Q: The target is bacterial 3-dehydroquinate dehydratase: MRVLVIHGPNLQLLGTREPEIYGRTTLQAIDGRLRALGRALGAFVECRQSNHEGEIVAWIGAAPGQFDGLILNPAAYTHTSVAIRDALAAVGLPAVEVHLSNVHRREAFRRRSLVAPVVLGTVSGLGALGYELALVGLLAHLRGQAVADAFGGLAGDGGNSGAAGGFGKSGGENPALKAPELGEKNR

The starting binder is a nanobody, numbered sequentially along its chain: EVQLVESGGGLVQPGRSLTLSCAASGFTISSYSMTWYRQAPGKQRELVAFIIDDRTYSADSVKGRFTISRDNAKNSIYLQMNSLRPEDTALYYCAARRRGGINNGRAQYYWGQGTQVTVSS

Modelled complex:
């Protein structure tokens, strides 16, 4: 399983600004924990950040055939970007939207997400932990797993092993995600 | 059987235009999002343009030069490529995704075979 994590505008500043709202955890720490959790769960996790709408759209648009699912914190683009919403809808990969703060306790415009209608689900208000919860939930969805099975890789052997032990089974290529080759047909 | 068949590629001089076609069979494109991708040798596949409902998007690298369109009566999409540059040289292919399937757990994409576009003097 391959997961792309996309951080939107200004998230590179986490840990230094408005810690009462966003906490003290840096983006680098979030990405490090996501990669470590991915390894423990037998998944490859790639993390990217951009302040540019077009770059985020390009990454989403190119994700089919390279990634099985998305985690997106659109930051300020949550409320404004039809382009990001349309890219998510067009590629149709399972995606989980993440927000560090509880957007429903903020200004009224923050309660409306242009992204929410086109994602699998949303995790909001749980700080940096929200990313890890999103990854567990996304992987369980992609694998058709129950909640207990989604956490099974975090048992003692999973926590000490850098190896992709029992998690990499049958989770190989998805034919629907393969790039087409000359002469192949959809079936 | 579902098929997507691209056509209209070829060798063309810089600054000229081409129109690519992608004809669908086995499904009706009006219920689908439709996307053009391109891939040059040794590079990763990139988004060129997509159409969902009546909204279109062209990637920043081709914005203002390339336009996607749809003809439901012909069950086809098109890519109008103007002001072609050598860096537009790639295999171009279309893909289709059923619009209502976001929560299926698996992406079901239909992929075309591709049509080569070569921009060279």
């Amino acid at each position: 399983m391959r997961v792309l994590v996309i951080h939107g505008p200004n998230l590179q500043l986490l840990g230094t600004r408005e810690p009462e709202i966003y906490g003290r955890t840096t983006l680098q720490a979030i990405d490090g924990r996501l990669r470590a959790l991915g390894r423990a769960l037998g998944a490859f996790v790639e993390c990217r950040q951009s302040n540019h709408e077009g770059e985020i759209v390009a990454w989403i648009g190119a994700a089919p055939g390279q990634f099985d699912g998305l985690i997106l914190n659109p930051a300020a683009y949550t409320h404004t970007s039809v382009a990001i919403r349309d890219a998510l809808a067009a590629v149709g990969l399972p995606a989980v939207e993440v927000h560090l703060s509880n957007v429903h306790r903020r200004e009224a415009f923050r309660r409306r997400s242009l992204v929410a209608p086109v994602v699998l689900g949303t995790v909001s208000g749980l700080g940096a932990l929200g990313y890890e919860l999103a990854l567990v939930g996304l992987l369980a969805h992609l694998r058709g797993q129950a909640v207990a099975d989604a956490f099974g890789g975090l048992a003692g052997d999973g926590g000490n092993s850098g190896a992709a032990g029992g998690f990499g089974k049958s989770g190989g290529e998805n034919p629907a995600l393969k790039a087409p080759e000359l002469g192949e047909k959809n079936r | 059987e579902v098929q997507l068949v691209e056509s209209g590629g070829g060798l063309v001089q810089p600054g000229r235009s081409l129109t690519l076609s992608c004809a669908a069979s086995g499904f009706t494109i009006s219920s689908y999002s439709m996307t053009w991708y391109r891939q040059a040798p040794g590079k990763q596949r990139e988004l060129v343009a997509f159409i969902i409902d009546d909204r279109t998007y062209s990637a920043d690298s081709v914005k203002g030069r390339f336009t996607i369109s749809r003809d439901n009566a012909k069950n086809s999409i098109y890519l109008q490529m103007n002001s072609l540059r050598p860096e537009d040289t790639a295999l171009y292919y279309c893909a289709a995704r059923r619009r209502g399937g976001i929560n299926n757990g698996r992406a079901q994409y239909y992929w075309g075979q591709g049509t080569q576009v070569t921009v060279s003097s």

Where does it sit?

A: Its CDR loops and framework cover target helix residues around Val57 and Ala90, plus loops around Pro64, Gly92 and Val119. All structures and binding effects here are computed, not measured.

Q: What is your best estimate: does R97Y strengthen, weaken or preserve binding?

A: It strengthens it, by this estimate, and is carried forward. Like the arginine, Tyr97 in CDR3 lies against target Val91 and Gly92 and hydrogen-bonds to the Gly92 backbone, so the contacts don't explain the gain.

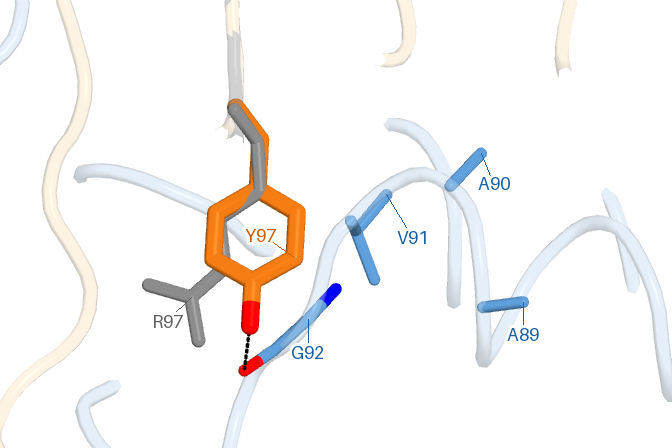
R97Y beside target Val91 and Gly92, with the old side chain gray, the new orange and target residues blue. The close-ups each come from a single predicted structure, whose polar contacts are dashed; the text follows the consensus of the predictions, so the two can differ.

Q: How would Y109L change engagement with the target?

A: It greatly weakens predicted engagement. Tyr109 in CDR3 touches target Pro64, Val91 and Leu93 and hydrogen-bonds to the Val91 backbone. Leucine holds no lasting contact and the binder shifts, suggesting that tyrosine's ring and hydroxyl act as an anchor.

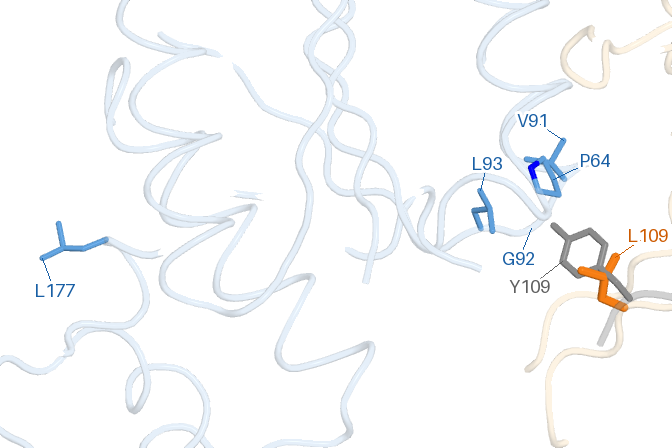
Y109L near target Pro64, Val91 and Leu93.

Q: Is the interaction likely to be reinforced by Y97K/N104A?

A: No, it is predicted to stay about level, so neither mutation is kept. Lys97 still touches target Gly92 but loses Val91 and the hydrogen bond. Ala104 grazes target Pro94 and Leu142, where asparagine has no stable contact.

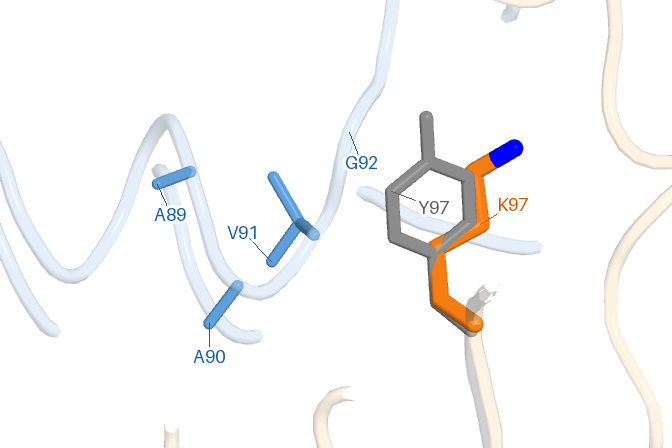
Y97K beside target Val91 and Gly92.

Q: Does Y110E help or hurt?

A: Neither, in the prediction, so tyrosine stays. This CDR3 residue only brushes target Asn186, so glutamate probably gives up little by losing touch. Binder Arg106 also meets target Met1.

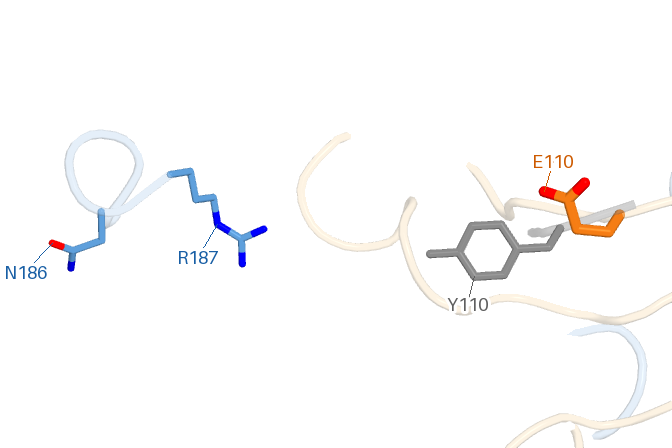
Y110E near target Asn186 and Arg187.

Q: After G105P/A107P, does the nanobody bind more or less avidly?

A: More avidly, as modelled, and both are kept. Two largely unengaged CDR3 positions join the interface: Pro105 against target His141 and Leu142, and Pro107 against target Gly92, Leu93 and Pro94. Binder Tyr97 loses its hydrogen bond. The prolines may add nonpolar surface and stiffen the loop, though their shares can't be separated.

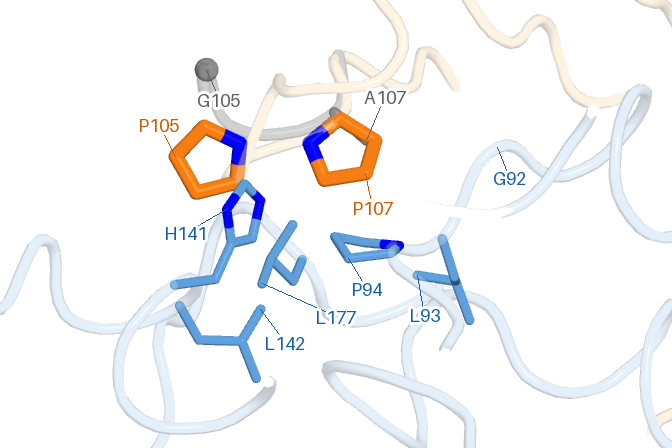
G105P/A107P with target Gly92, Leu93, Pro94, His141 and Leu142.

Q: Would you estimate that I52L/Y110F strengthens, weakens or preserves binding?

A: It weakens it sharply, by this estimate. In CDR2, Leu52 keeps target Ala89 but loses Ala90. Phe110 gives up a faint touch on target Asn186, and binder Leu47 leaves target Val57. Isoleucine's branching may fit better, but either mutation could be responsible.

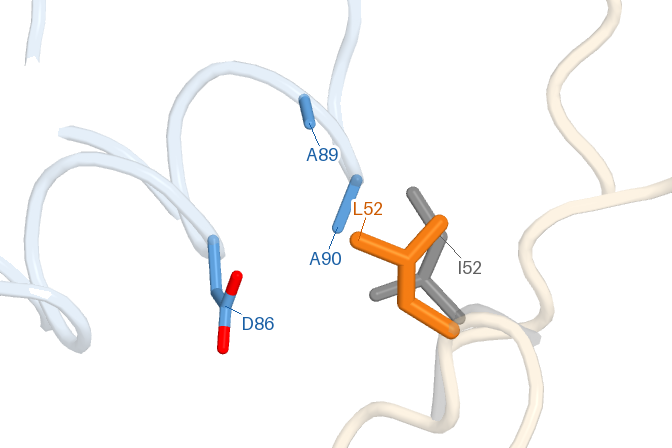
I52L beside target Asp86, Ala89 and Ala90.

Q: What would Y97P/I102F do to engagement?

A: It is predicted to weaken it severely, leaving no reliable placement. Beforehand, Tyr97 rests on target Val91 and Gly92, and Ile102 skims target Pro117, Val119 and Leu120. Proline might distort CDR3, or phenylalanine might crowd it.

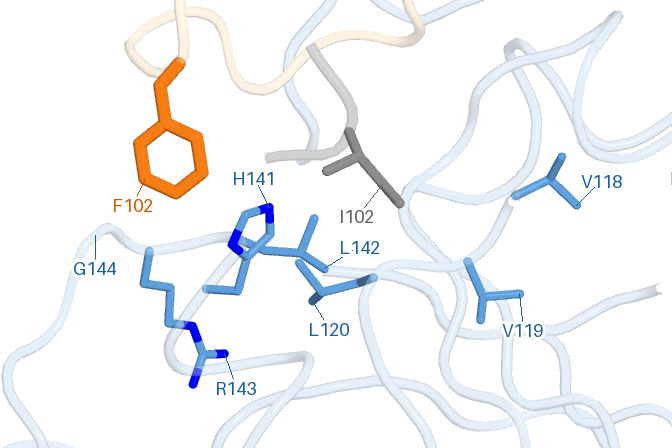
I102F overlaid on the earlier pose, near target Val119, Leu120 and His141.

Q: Is F50D/Y97W likely to reinforce the interaction?

A: No, it is expected to undermine it badly, with no dependable pose. Phe50 in CDR2 covers target Asp86, Ala87 and Ala90, so aspartate would remove a ring and bring like charges together. The bulkier Trp97 may also fit poorly by target Val91.

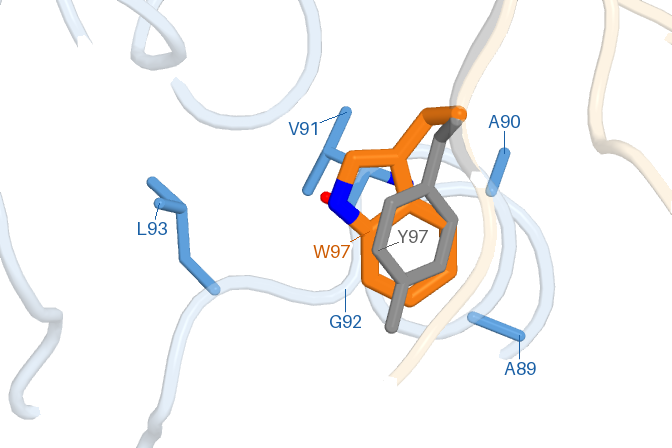
Y97W overlaid on the earlier pose, near target Val91 and Gly92.

Q: Does R99I help or hurt?

A: It hurts predicted binding greatly. Neither residue at this CDR3 position steadily touches the target, so the effect is presumably indirect. Binder Tyr97 regains its hydrogen bond, but Leu47 loses target Val57, Arg106 loses a hydrogen bond to target Leu142, and Arg55 nears the similarly charged target Arg85.

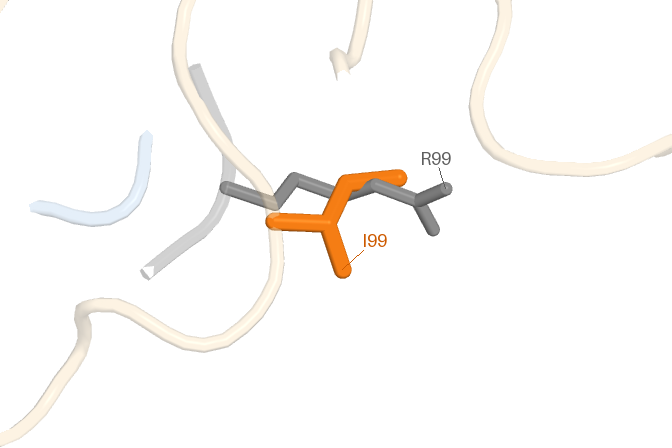
R99I, with no target residue close enough to draw.

Q: After S33K/Y110I, is binding more or less avid?

A: Far less avid, the prediction suggests, and no trustworthy pose emerges. Ser33 in CDR1 sits against target Ala90, where lysine may lack room. Tyr110 only brushes target Asn186, though its replacement could contribute.

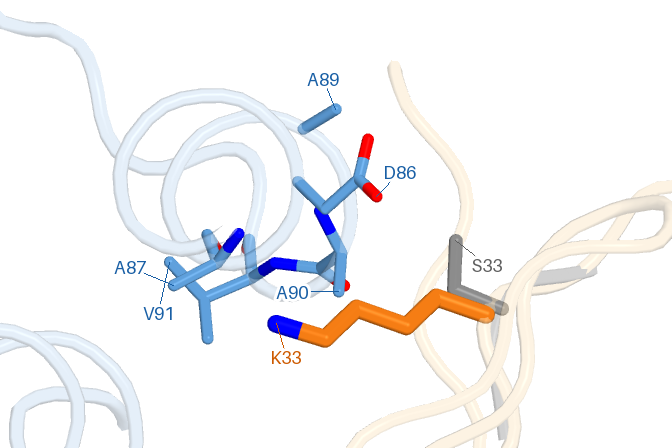
S33K overlaid on the earlier pose, near target Asp86 and Ala90.

Q: What is your estimate for Y97R: stronger, weaker or preserved binding?

A: Preserved, by this estimate, so the best design so far keeps tyrosine. Arginine hydrogen-bonds to the backbones of target Val91 and Gly92. That may be offset by lost packing on Val91 and the lost bond from binder Arg106 to target Leu142.

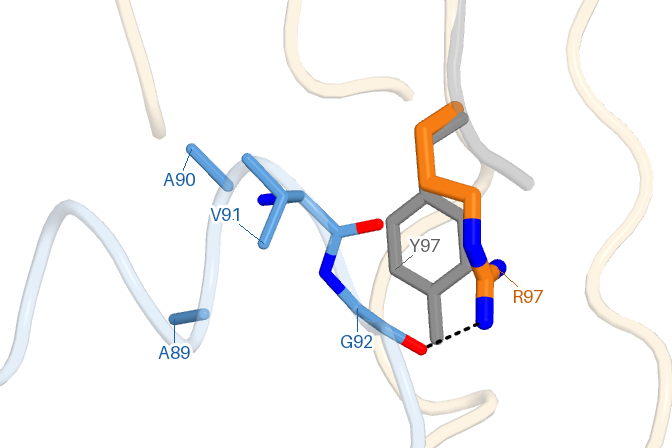
Y97R beside target Val91 and Gly92.

Q: How would Y97R/G101I change engagement?

A: It strengthens modelled engagement, and both are carried forward. Arg97 matches tyrosine's packing and adds hydrogen bonds to the backbones of target Ala89, Ala90 and Val91. Binder Ile102 gains target Gly92 and Val118, and Leu47 gains target Ala58, while binder Arg106 and Pro107 lose contacts. Since Y97R alone is neutral, Ile101 appears to matter. Like the glycine, it has no stable target contact, so it may shape CDR3.

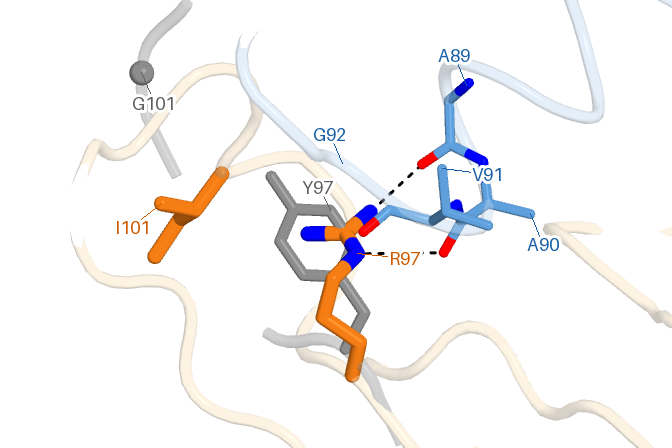
Y97R/G101I with target Ala89 through Gly92.

Q: Is the interaction likely to be reinforced by N103S?

A: No, it is predicted to be undermined. Asn103 in CDR3 nestles against target Pro94, Val119 and Leu120, hydrogen-bonding to the backbones of target Gly92, Ala95, Val118 and Leu120. Serine retains only a bond from its own backbone to target His141, probably because a short hydroxyl can't replace the bridging amide.

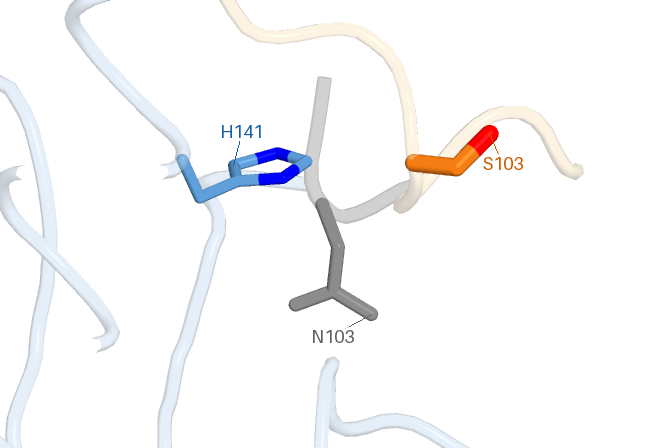
N103S near target His141, with the old binder overlaid on the new pose.

Q: Does R97Y/P105L help or hurt?

A: It hurts, as computed. Tyr97 lacks arginine's three hydrogen bonds, and Leu105 keeps target His141 but not Leu142. Binder Ile102 and Asn103 also lose target Gly92, suggesting a looser CDR3 fit from either mutation.

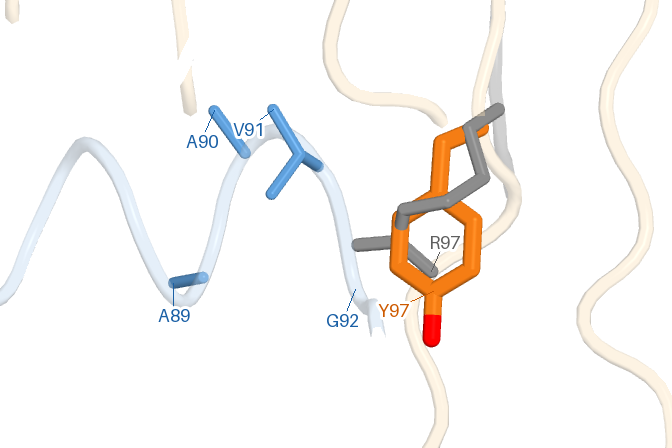
R97Y beside target Ala89 through Gly92.

Q: After Y57M/P107L, does it bind more or less avidly?

A: Much less avidly, by prediction, and this candidate can't be placed reliably. It removes the CDR2 ring lying on target Val57 and Ala83, plus a proline that only skims target Leu93 and Leu177 but may brace CDR3.

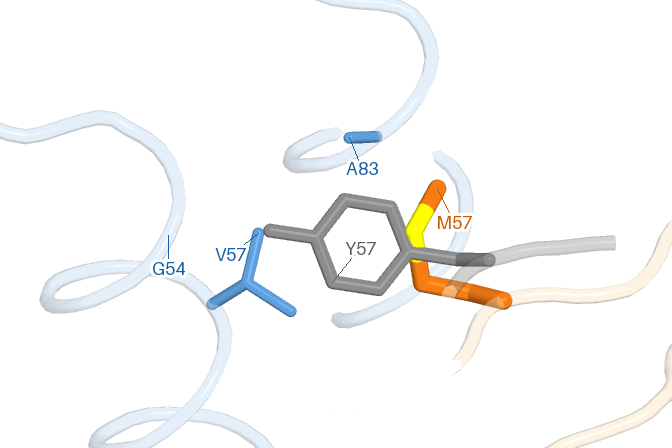
Y57M with target Gly54, Val57 and Ala83.

Q: By your estimate, does P105L/R106H strengthen, weaken or preserve binding?

A: It weakens predicted binding greatly. Leu105 again loses target Leu142, and His106 drops arginine's slight contacts with target Leu142 and Glu173. Binder Asn103 also loses its bond to target Val118, and Ile52 leaves target Ala90, so the disturbance seems to spread.

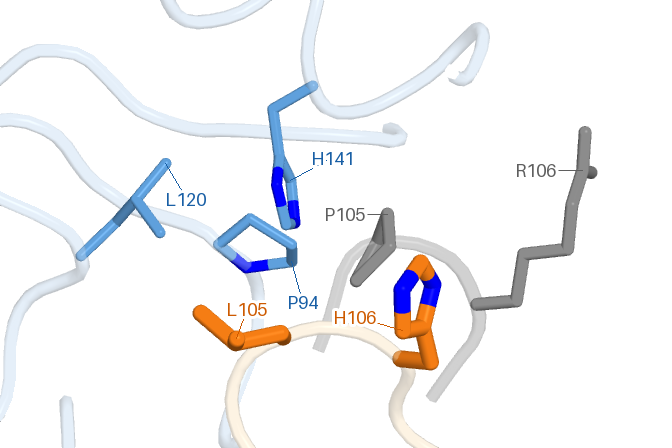
P105L/R106H near target Pro94, Leu120 and His141, with the old binder overlaid on the new pose.

Q: How would Y57H/R106Y alter engagement?

A: Modelled engagement falls steeply, with no convincing pose. The smaller, more polar histidine may cover target Val57 and Ala83 poorly, but replacing Arg106, at the fringe by target Glu173, could matter too.

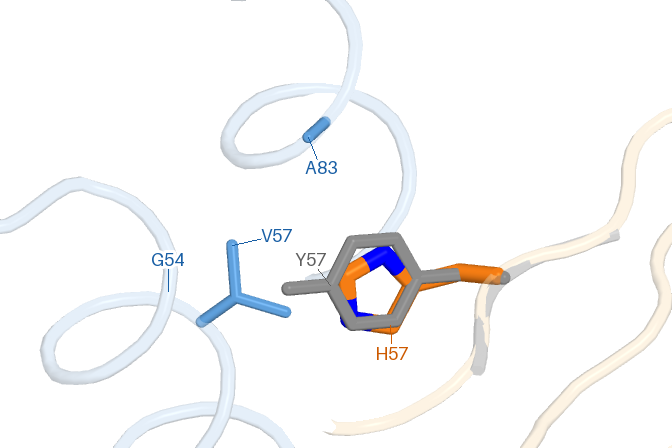
Y57H overlaid on the earlier pose, near target Val57 and Ala83.

Q: Is I102V/Y110F likely to reinforce the interaction?

A: No, it is expected to undermine it. Ile102 presses on target Gly92 and Val118, whereas the shorter valine only grazes the area, and binder Asn103 loses target Gly92 and Pro94. Neither ring at binder position 110 holds a contact, so lost reach at 102 is plausible but unproven.

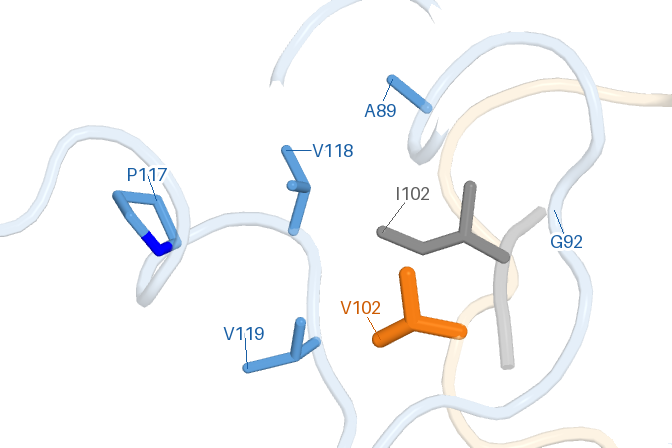
I102V near target Gly92, Val118 and Val119.

Q: Which candidate is best overall?

A: The one carrying G101I/G105P/A107P, with Arg97 restored, is predicted to bind far better than the start: EVQLVESGGGLVQPGRSLTLSCAASGFTISSYSMTWYRQAPGKQRELVAFIIDDRTYSADSVKGRFTISRDNAKNSIYLQMNSLRPEDTALYYCAARRRGIINNPRPQYYWGQGTQVTVSS

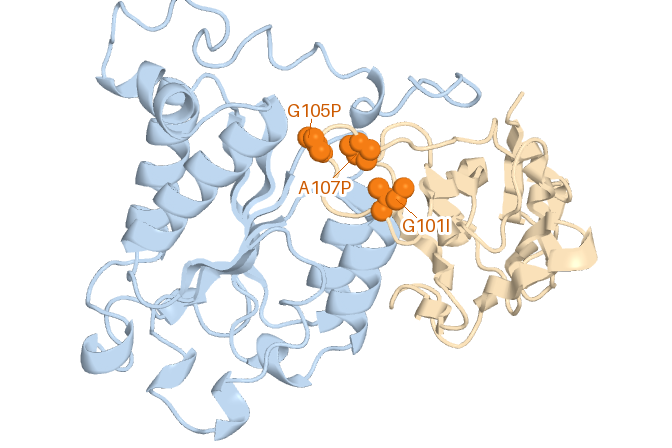
The final complex, target pale blue and binder pale orange, with side chains that differ from the start as orange spheres.

Q: What does this target want from a binder?

A: The predictions favor hydrogen bonds to its exposed backbone, surrounded by snug nonpolar packing. On the binder, single mutations support tyrosine at 109 and asparagine at 103, and argue for keeping Arg99 despite its lack of steady contact. Position 97 takes arginine or tyrosine depending on context, with arginine accompanying Ile101 in the best design.

Paired mutations suggest, less certainly, prolines at 105 and 107, aromatic rings at 50 and 57, isoleucines at 52 and 102, and a small residue at 33. The predictions disfavor shortening the hydrogen-bonding side chains at 103 and 109 and, more tentatively, placing negative charge near target Asp86, bulk against target Ala90, or proline at binder position 97.